The binder covers a patch of a bacterial GRAM domain-containing protein where several β-strands lie side by side, bordered by a short helical stretch and by loops bearing phenylalanine, methionine and leucine. It is an 89-residue minibinder of three helices, the first of which makes most of the contacts.

Target sequence: MKHEMLPDEKVIDTWTILYETPKGGKYNGKLTVTSKRLLYDAKFDVSSKGLIEEALFIKWGSEDFVVIPKDRIKEVEVAKSFFSKKVVLTLDNGSKHTFNYGMLNIDPVANAIMKK

Starting binder: DDEELLDIFKMGLIRLFVEIDEVYEKAKKSDNSEEYLEILERLAEAVYKFYKEVEKSDDDNIEELEKDFKKLYKEVKEQIEELKEKIKN

Predicted starting complex, target first:
């Protein structure tokens, strides 16, 4: 389902990226960062054990959709390990949301999140 | 469609990066860490190279990419699971 833009809201960029929820769930999907929000369209749950077909379950569509208003983000941390580049967001309620880009360059994602 | 399929390949490859990293962090604490880390580094390189092929691809080679993706994904997953068992004991 396509999410409607708010007044004066503009899309900055979109990435195919892994999302790790505060509760430990992991999803593959697309992160759209706008001037006002992060919109994550989760395609399938990767915390499940599975075969190669896990990567193909996206065709059935996940209805899981996460909205994070930028004004609720208190902290943005870039964490880099050898094979994992990620951004960790701490919201005003203390919850932590992680977008993990693997070995790919996370800096454009972090910059878009911090942009007004 | 073809753009959605390429996104699926990217999603799977990013998942493999994250899984390799998780095993890598555990392997660093293993008695045989040097051997395990070397294997994981080779797996990560293979996944990265294929990700770059997906980024460059167009509609003309999507069927070949899908075949190669399925093979790579299966082989990397099998080696990751095998290493997880070795690291347990």
């Amino acid at each position: 389902m396509k999410h409607e833009m708010l007044p004066d809201e503009k899309v900055i960029d979109t990435w195919t990226i892994l999302y790790e929820t505060p509760k430990g769930g992991k999803y593959n999907g697309k992160l759209t960062v706008t001037s006002k929000r992060l919109l994550y369209d989760a395609k399938f749950d990767v915390s499940s054990k599975g075969l190669i077909e896990e990567a193909l379950f996206i065709k059935w569509g996940s209805e899981d959709f996460v909205v994070i208003p930028k004004d609720r983000i208190k902290e943005v941390e870039v964490a880099k390990s050898f094979f994992s580049k990620k951004v960790v967001l701490t919201l005003d309620n203390g919850s932590k949301h992680t977008f993990n880009y693997g070995m790919l360059n996370i800096d454009p994602v972090a910059n878009a999140i911090m942009k007004k | 469609d073809d753009e959605e399929l390429l996104d699926i390949f990217k999603m799977g490859l990013i998942r493999l990066f994250v899984e390799i990293d998780e095993v890598y962090e555990k392997a660093k604490k293993s008695d045989n860490s040097e051997e395990y880390l070397e294997i994981l580094e080779r797996l990560a390189e293979a996944v990265y190279k294929f990700y770059k092929e997906v980024e460059k691809s167009d509609d003309d080679n999507i069927e070949e990419l899908e075949k190669d993706f399925k093979k790579l994904y299966k082989e990397v997953k099998e080696q990751i699971e095998e290493l997880k068992e070795k690291i347990k004991n």

All structures and binding effects here come from computer prediction, with none measured in a laboratory. Each variant is compared with the parent sequence, meaning the best design up to that point.

The binder's Ile14, in helix 1, rests on the target's Thr16, Tyr101 and Leu104, while Lys70 in helix 3 grazes target Leu56. Should Ile14 to Phe with Lys70 to Trp be considered a gain-of-binding variant? No, it is predicted to lose a great deal of binding, and no reliable bound arrangement emerges. An aromatic ring may crowd the strands at position 14, but either mutation could be responsible.

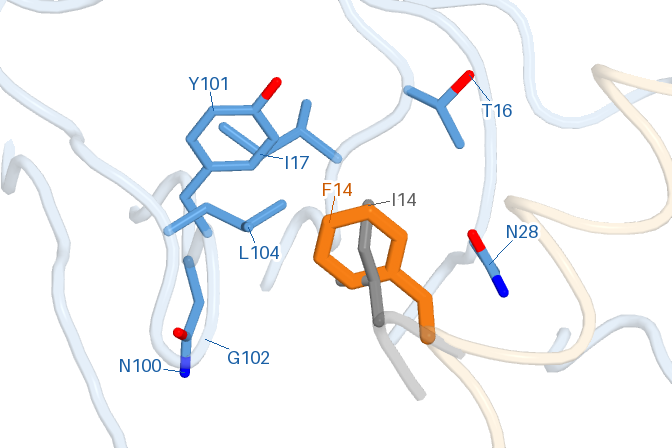
Ile14 to Phe near target Thr16, Tyr101 and Leu104, with the old side chain in gray, the new one in orange and target residues in blue. In every panel, a dashed line is a polar contact in that particular model; the discussion ignores those that don't recur across predictions.

Is a variant changing only Lys70 to Met, at that glancing contact with target Leu56, predicted to bind more strongly? No, it appears comparable. Methionine settles against target Ile52 and Ala55, but the binder shifts, and its Met11 and Arg15 give up contacts. The gains and losses may cancel.

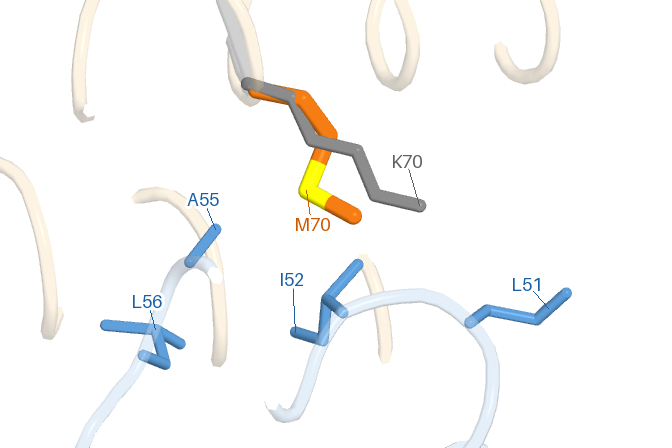
Lys70 to Met beside target Ile52, Ala55 and Leu56.

The binder's Phe17, in helix 1, lies against the target loop at Gly102, Met103 and Leu104. Does Phe17 to Trp make this a weaker binder? No, a stronger one by prediction. Tryptophan touches the same residues, and its broader ring probably covers this nonpolar surface more fully. Elsewhere, binder Asp7 gains a hydrogen bond to target Thr16. Trp17 joins the parent sequence.

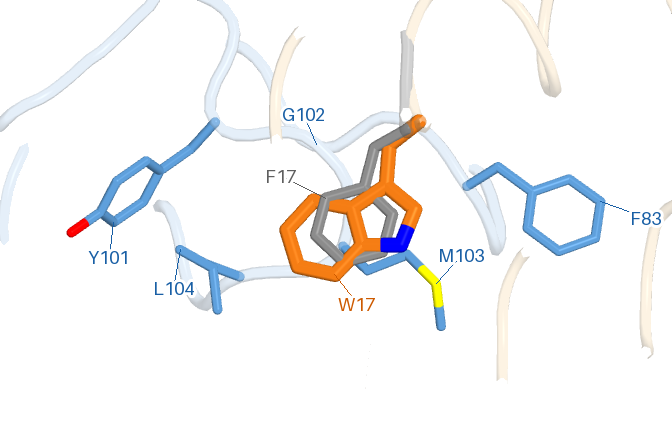
Phe17 to Trp against target Gly102, Met103 and Leu104.

In helix 2, the binder's Tyr48 now only brushes target Met103 and Leu104. Should Tyr48 to Leu count as a gain of binding? No, the predicted effect is neutral. Leucine just reaches Met103, suggesting that the ring contributes little in this parent.

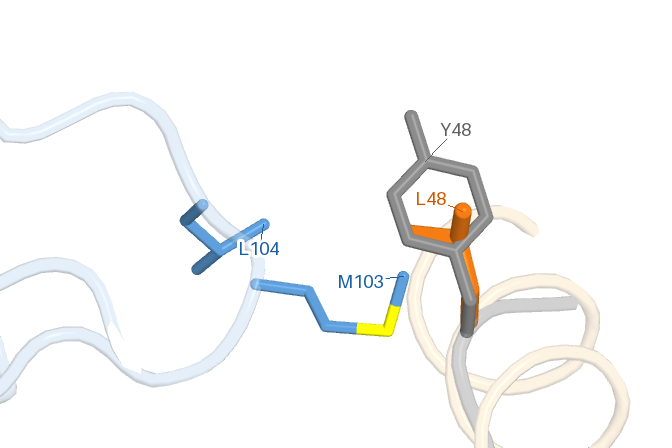
Tyr48 to Leu near target Met103 and Leu104.

A turn away, the binder's Ala44 sits against target Phe83. Is the Ala44 to Leu variant predicted to bind more strongly? No, it appears to bind far more weakly, with no dependable placement on the target. Alanine likely leaves room for the phenylalanine ring that a leucine would take away.

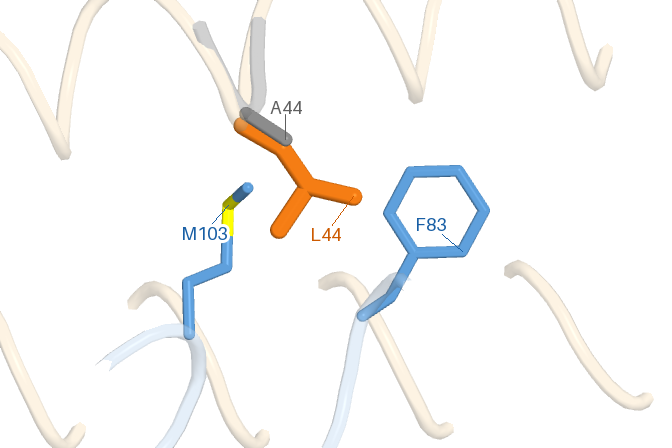
Ala44 to Leu beside target Phe83 and Met103.

The binder's Asp21, in helix 1, hydrogen-bonds to target Ser81 and touches Phe83 and Ser84; Leu37 in helix 2 has no steady target contact. Does Asp21 to Glu with Leu37 to Lys weaken binding? No, predicted binding is stronger. Glu21 hydrogen-bonds to both serines, and helix 2 gains contacts with target Phe82, Phe83 and Leu104, although Lys37 itself has no steady partner. Glutamate's longer reach may help, but the pair shares the credit, and both enter the parent sequence.

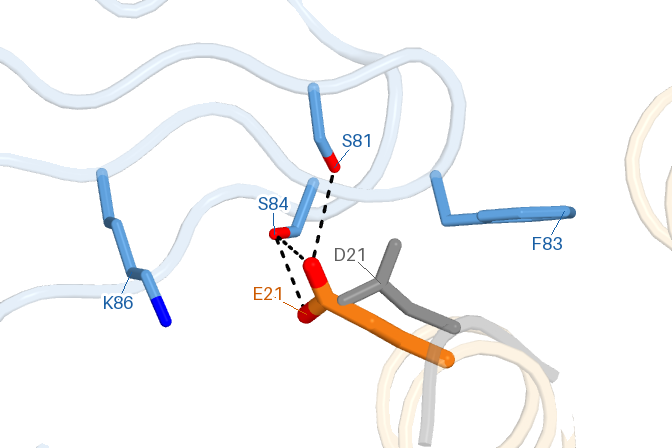
Asp21 to Glu with target Ser81, Phe83 and Ser84.

With the binder's Glu21 bonded to those serines and its Glu45, in helix 2, resting on target Phe82, is Glu21 to Gln with Glu45 to Trp a gain-of-binding variant? No, it is predicted to lose binding. Gln21 keeps the bond to Ser81 but trades the one to Ser84 for the Phe83 backbone. Trp45 lies on target Met103 instead of Phe82, and binder Tyr48 loses target Leu104. Lost charge or added bulk could be the cause.

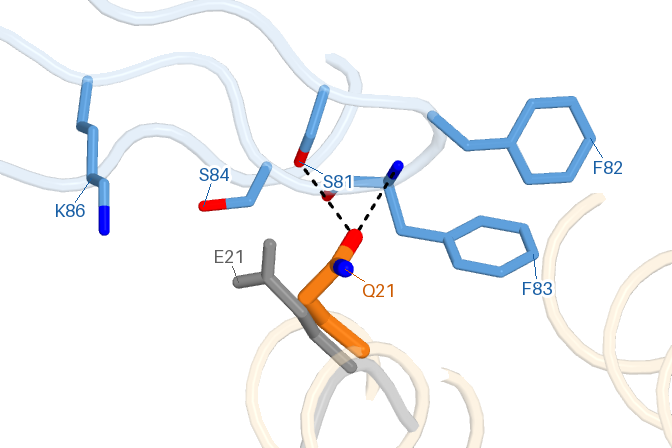
Glu21 to Gln beside target Ser81, Phe83 and Ser84.

Is a variant returning Glu21 to Asp, shortening the side chain that bridges the two target serines, predicted to bind more strongly? No, it appears comparable. Aspartate hydrogen-bonds to Ser81 and the Phe83 backbone, much as glutamine did. With Lys37 present either acid serves, so the earlier gain cannot simply be assigned to glutamate's length. The parent keeps Glu21.

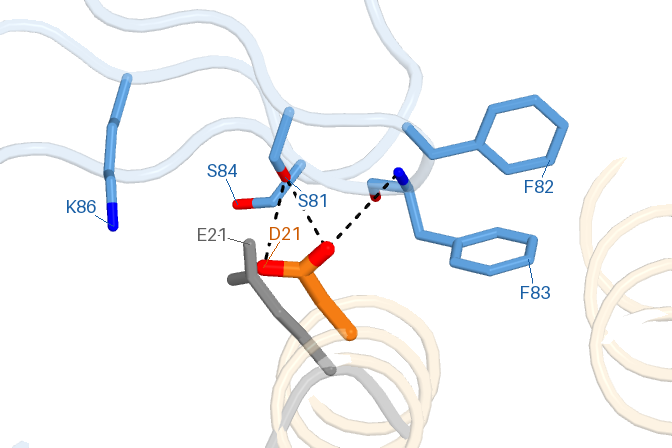
Glu21 to Asp beside target Ser81, Phe83 and Ser84.

The binder's Lys26, in helix 1, makes no lasting contact, while its Tyr48 now leans on target Met103 and Leu104. Does Lys26 to Leu with Tyr48 to Met make a weaker binder? No, predicted binding is essentially unchanged. Leu26 stays clear of the target and Met48 keeps both partners, so a flexible nonpolar chain seems an adequate substitute for the ring here.

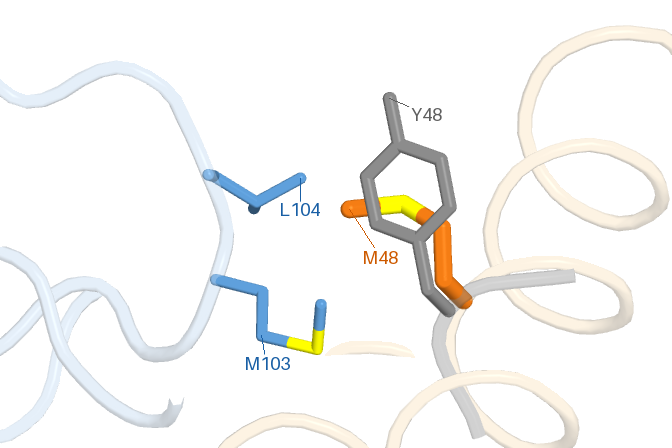
Tyr48 to Met against target Met103 and Leu104.

Over the strands, the binder's Ile14 touches target Thr16 and Tyr101. Should Ile14 to Val be considered a gain-of-binding variant? No, it loses binding in the prediction. One carbon smaller, valine only skims target Leu18, Asn100, Tyr101 and Gly102, and probably leaves the space underfilled.

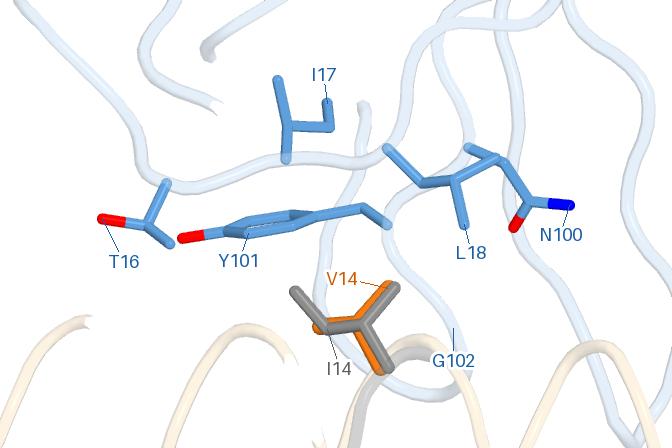
Ile14 to Val among target Thr16, Leu18 and Tyr101.

Is Ile14 to Leu, at the same contact with target Thr16 and Tyr101, predicted to bind more strongly? Yes, it appears to. Leucine keeps both partners and adds target Ile17 and Leu18. It is the same size as isoleucine but branches farther from the backbone, which likely fits this surface better and also suits a helix. Leu14 is carried into the parent sequence.

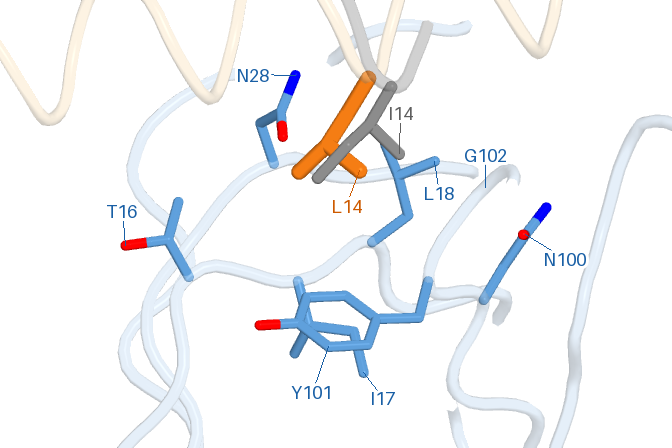
Ile14 to Leu against target Thr16, Ile17, Leu18 and Tyr101.

In helix 1, the binder's Asp7 forms a salt bridge with target Lys30, hydrogen-bonds to Thr16 and touches Trp60, while Arg15 lies along target Val46 and Ile52. Does Asp7 to Tyr with Arg15 to Pro make a weaker binder? Yes, weaker as modelled. Tyr7 merely touches Lys30, Pro15 retains only Ile52, and binder Met11 and Val18 shed contacts. Proline may distort the helix, though its effect cannot be separated from the loss of aspartate's polar bonds.

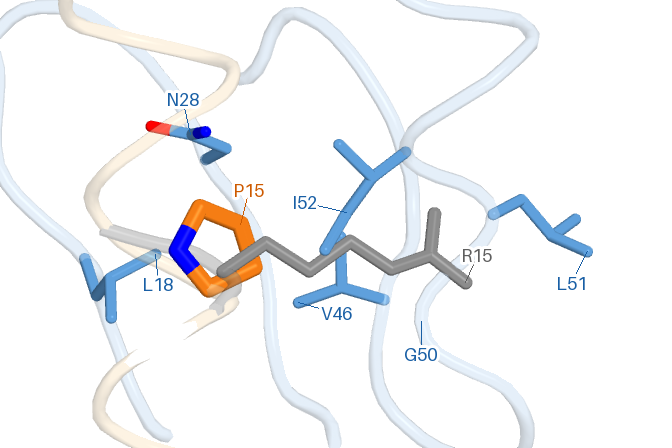
Arg15 to Pro near target Val46 and Ile52.

Should Asp7 to Thr alone, replacing that partner of target Lys30, Thr16 and Trp60, be considered a gain of binding? No, it is predicted to be neutral. Threonine hydrogen-bonds to Lys30 and still touches Trp60. A small polar side chain seems sufficient, even without the salt bridge.

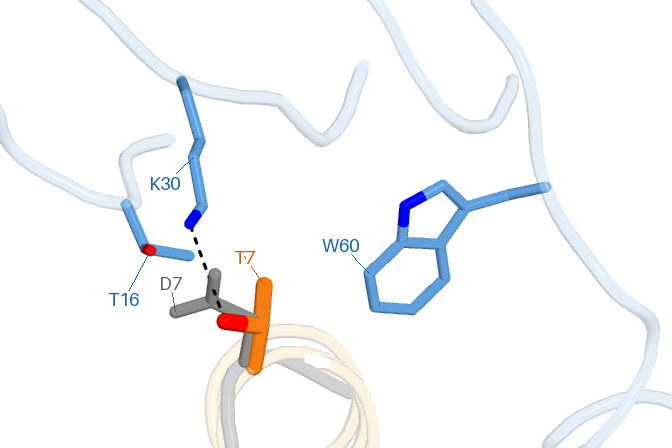
Asp7 to Thr with target Thr16, Lys30 and Trp60.

Farther along helix 1, the binder's Val18 touches target Leu18. Is the Val18 to Asp variant predicted to bind more strongly? No, it appears comparable. Aspartate keeps that contact and forms a salt bridge with target Lys26, but it also approaches the negatively charged target Glu20. Repulsion may offset the attraction.

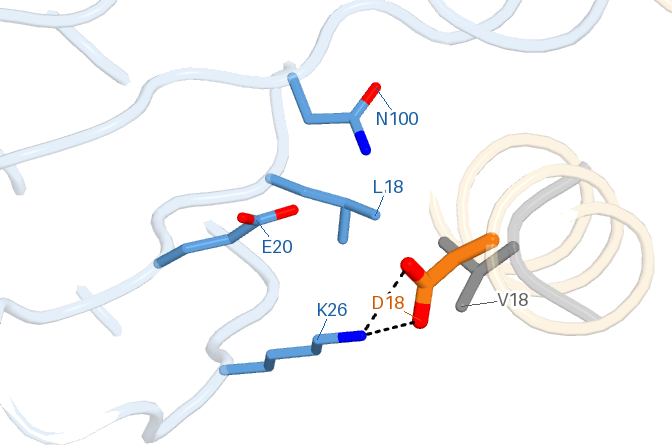
Val18 to Asp among target Leu18, Glu20 and Lys26.

The binder's Trp17 covers target Gly102, Met103 and Leu104, and its Tyr48 shares the latter two. Does Trp17 to Phe with Tyr48 to Met weaken binding? Yes, the prediction is far weaker. Phe17 loses Leu104, while Met48 holds both contacts. Since Met48 was tolerated in an earlier variant and tryptophan helped on its own, the smaller ring at 17 is the likelier cause, although shrinking both side chains may compound the loss.

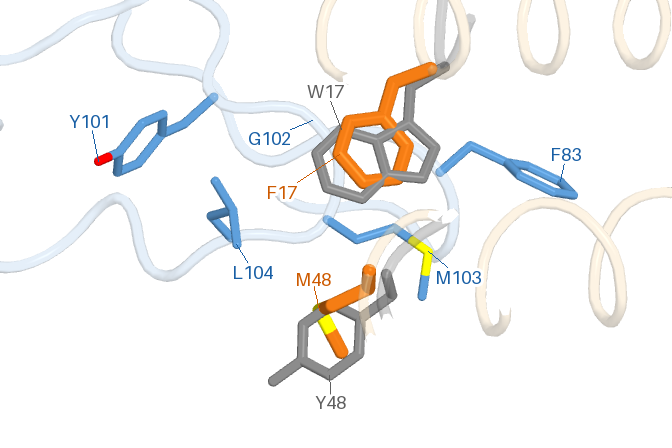
Trp17 to Phe and Tyr48 to Met around target Gly102, Met103 and Leu104.

Early in helix 1, the binder's Ile8 makes only faint contact with target Ala55 and Trp60. Is Ile8 to Leu a gain-of-binding variant? No, computed binding is neutral. Leucine sits more firmly against target Phe44 and Ala55, and the contacts do not explain why this brings no benefit.

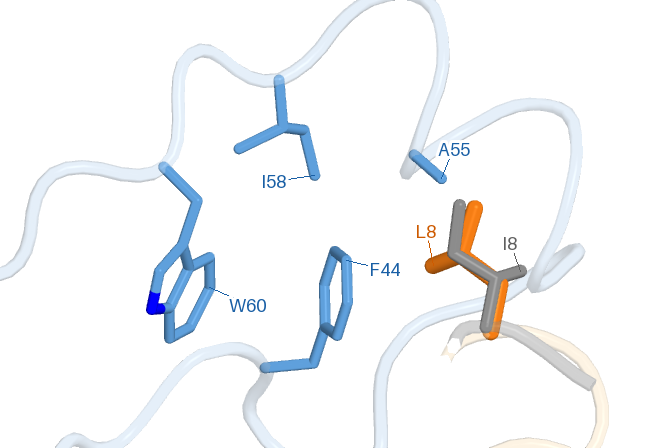
Ile8 to Leu near target Phe44, Ala55 and Trp60.

The binder's Met11, also in helix 1, reaches target Thr16, Asn28, Gly29, Lys43, Phe44 and Trp60, with a backbone hydrogen bond to Asn28. Is Met11 to Ile predicted to bind more strongly? No, it appears comparable. Isoleucine touches Thr16, Asn28, Phe44 and Val46 but lacks the hydrogen bond. New target contacts from binder Asp7, Ile8 and Phe9 may make up the difference.

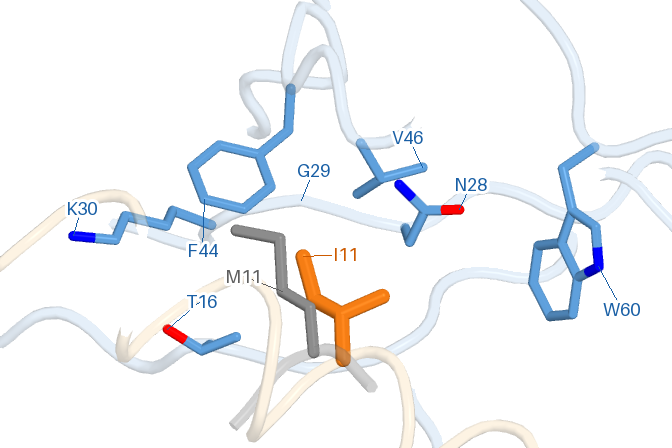
Met11 to Ile among target Thr16, Asn28, Phe44 and Val46.

The binder's Glu19, in helix 1, has no consistent partner on the target. Does Glu19 to Ala make a weaker binder? No, predicted binding is about the same. Ala19 meets target Leu51, and binder Arg15 gains a hydrogen bond to the backbone of target Lys49, while binder Met11 loses target Phe44. These small adjustments seem to balance out.

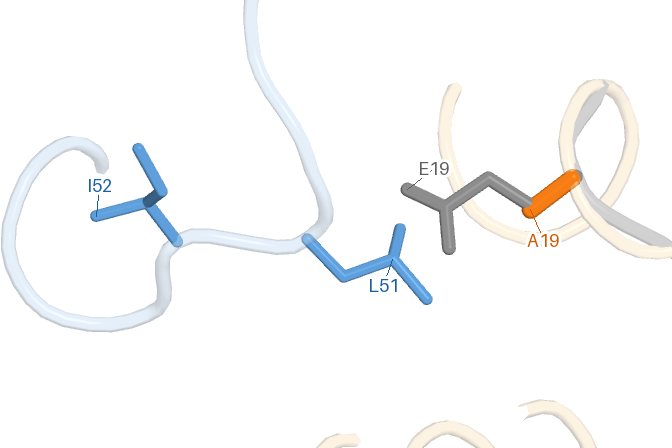
Glu19 to Ala near target Leu51 and Ile52.

The best design overall carries Ile14 to Leu, Phe17 to Trp, Asp21 to Glu and Leu37 to Lys. It is predicted to bind far better than the starting binder, with a confidently modelled interface.

Final binder: DDEELLDIFKMGLLRLWVEIEEVYEKAKKSDNSEEYKEILERLAEAVYKFYKEVEKSDDDNIEELEKDFKKLYKEVKEQIEELKEKIKN

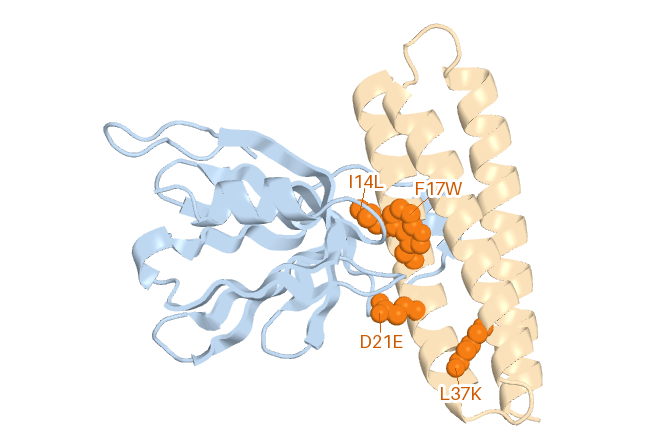
The final complex, with the target in pale blue, the binder in pale orange and side chains that differ from the start as orange spheres.

For this target, the predictions favor a first helix with closely fitted nonpolar side chains: leucine at binder position 14, against the target's strands, and tryptophan at 17, over target Gly102, Met103 and Leu104. They also favor keeping alanine at binder position 44, where helix 2 meets target Phe83.

Other binder contacts allow more choice. Position 21 takes either acid beside the target's serines, 7 takes aspartate or threonine facing target Lys30, and 11 takes methionine or isoleucine. Position 48 tolerates tyrosine, leucine or methionine, at least alongside Trp17. Extra contacts at 8, 18, 19 and 70 bring no predicted gain.

The predictions argue against shrinking binder positions 14 or 17 and against leucine at 44. Phe14 with Trp70, Gln21 with Trp45, and Tyr7 with Pro15 are also combinations to avoid, though which member of each pair does the harm remains unresolved.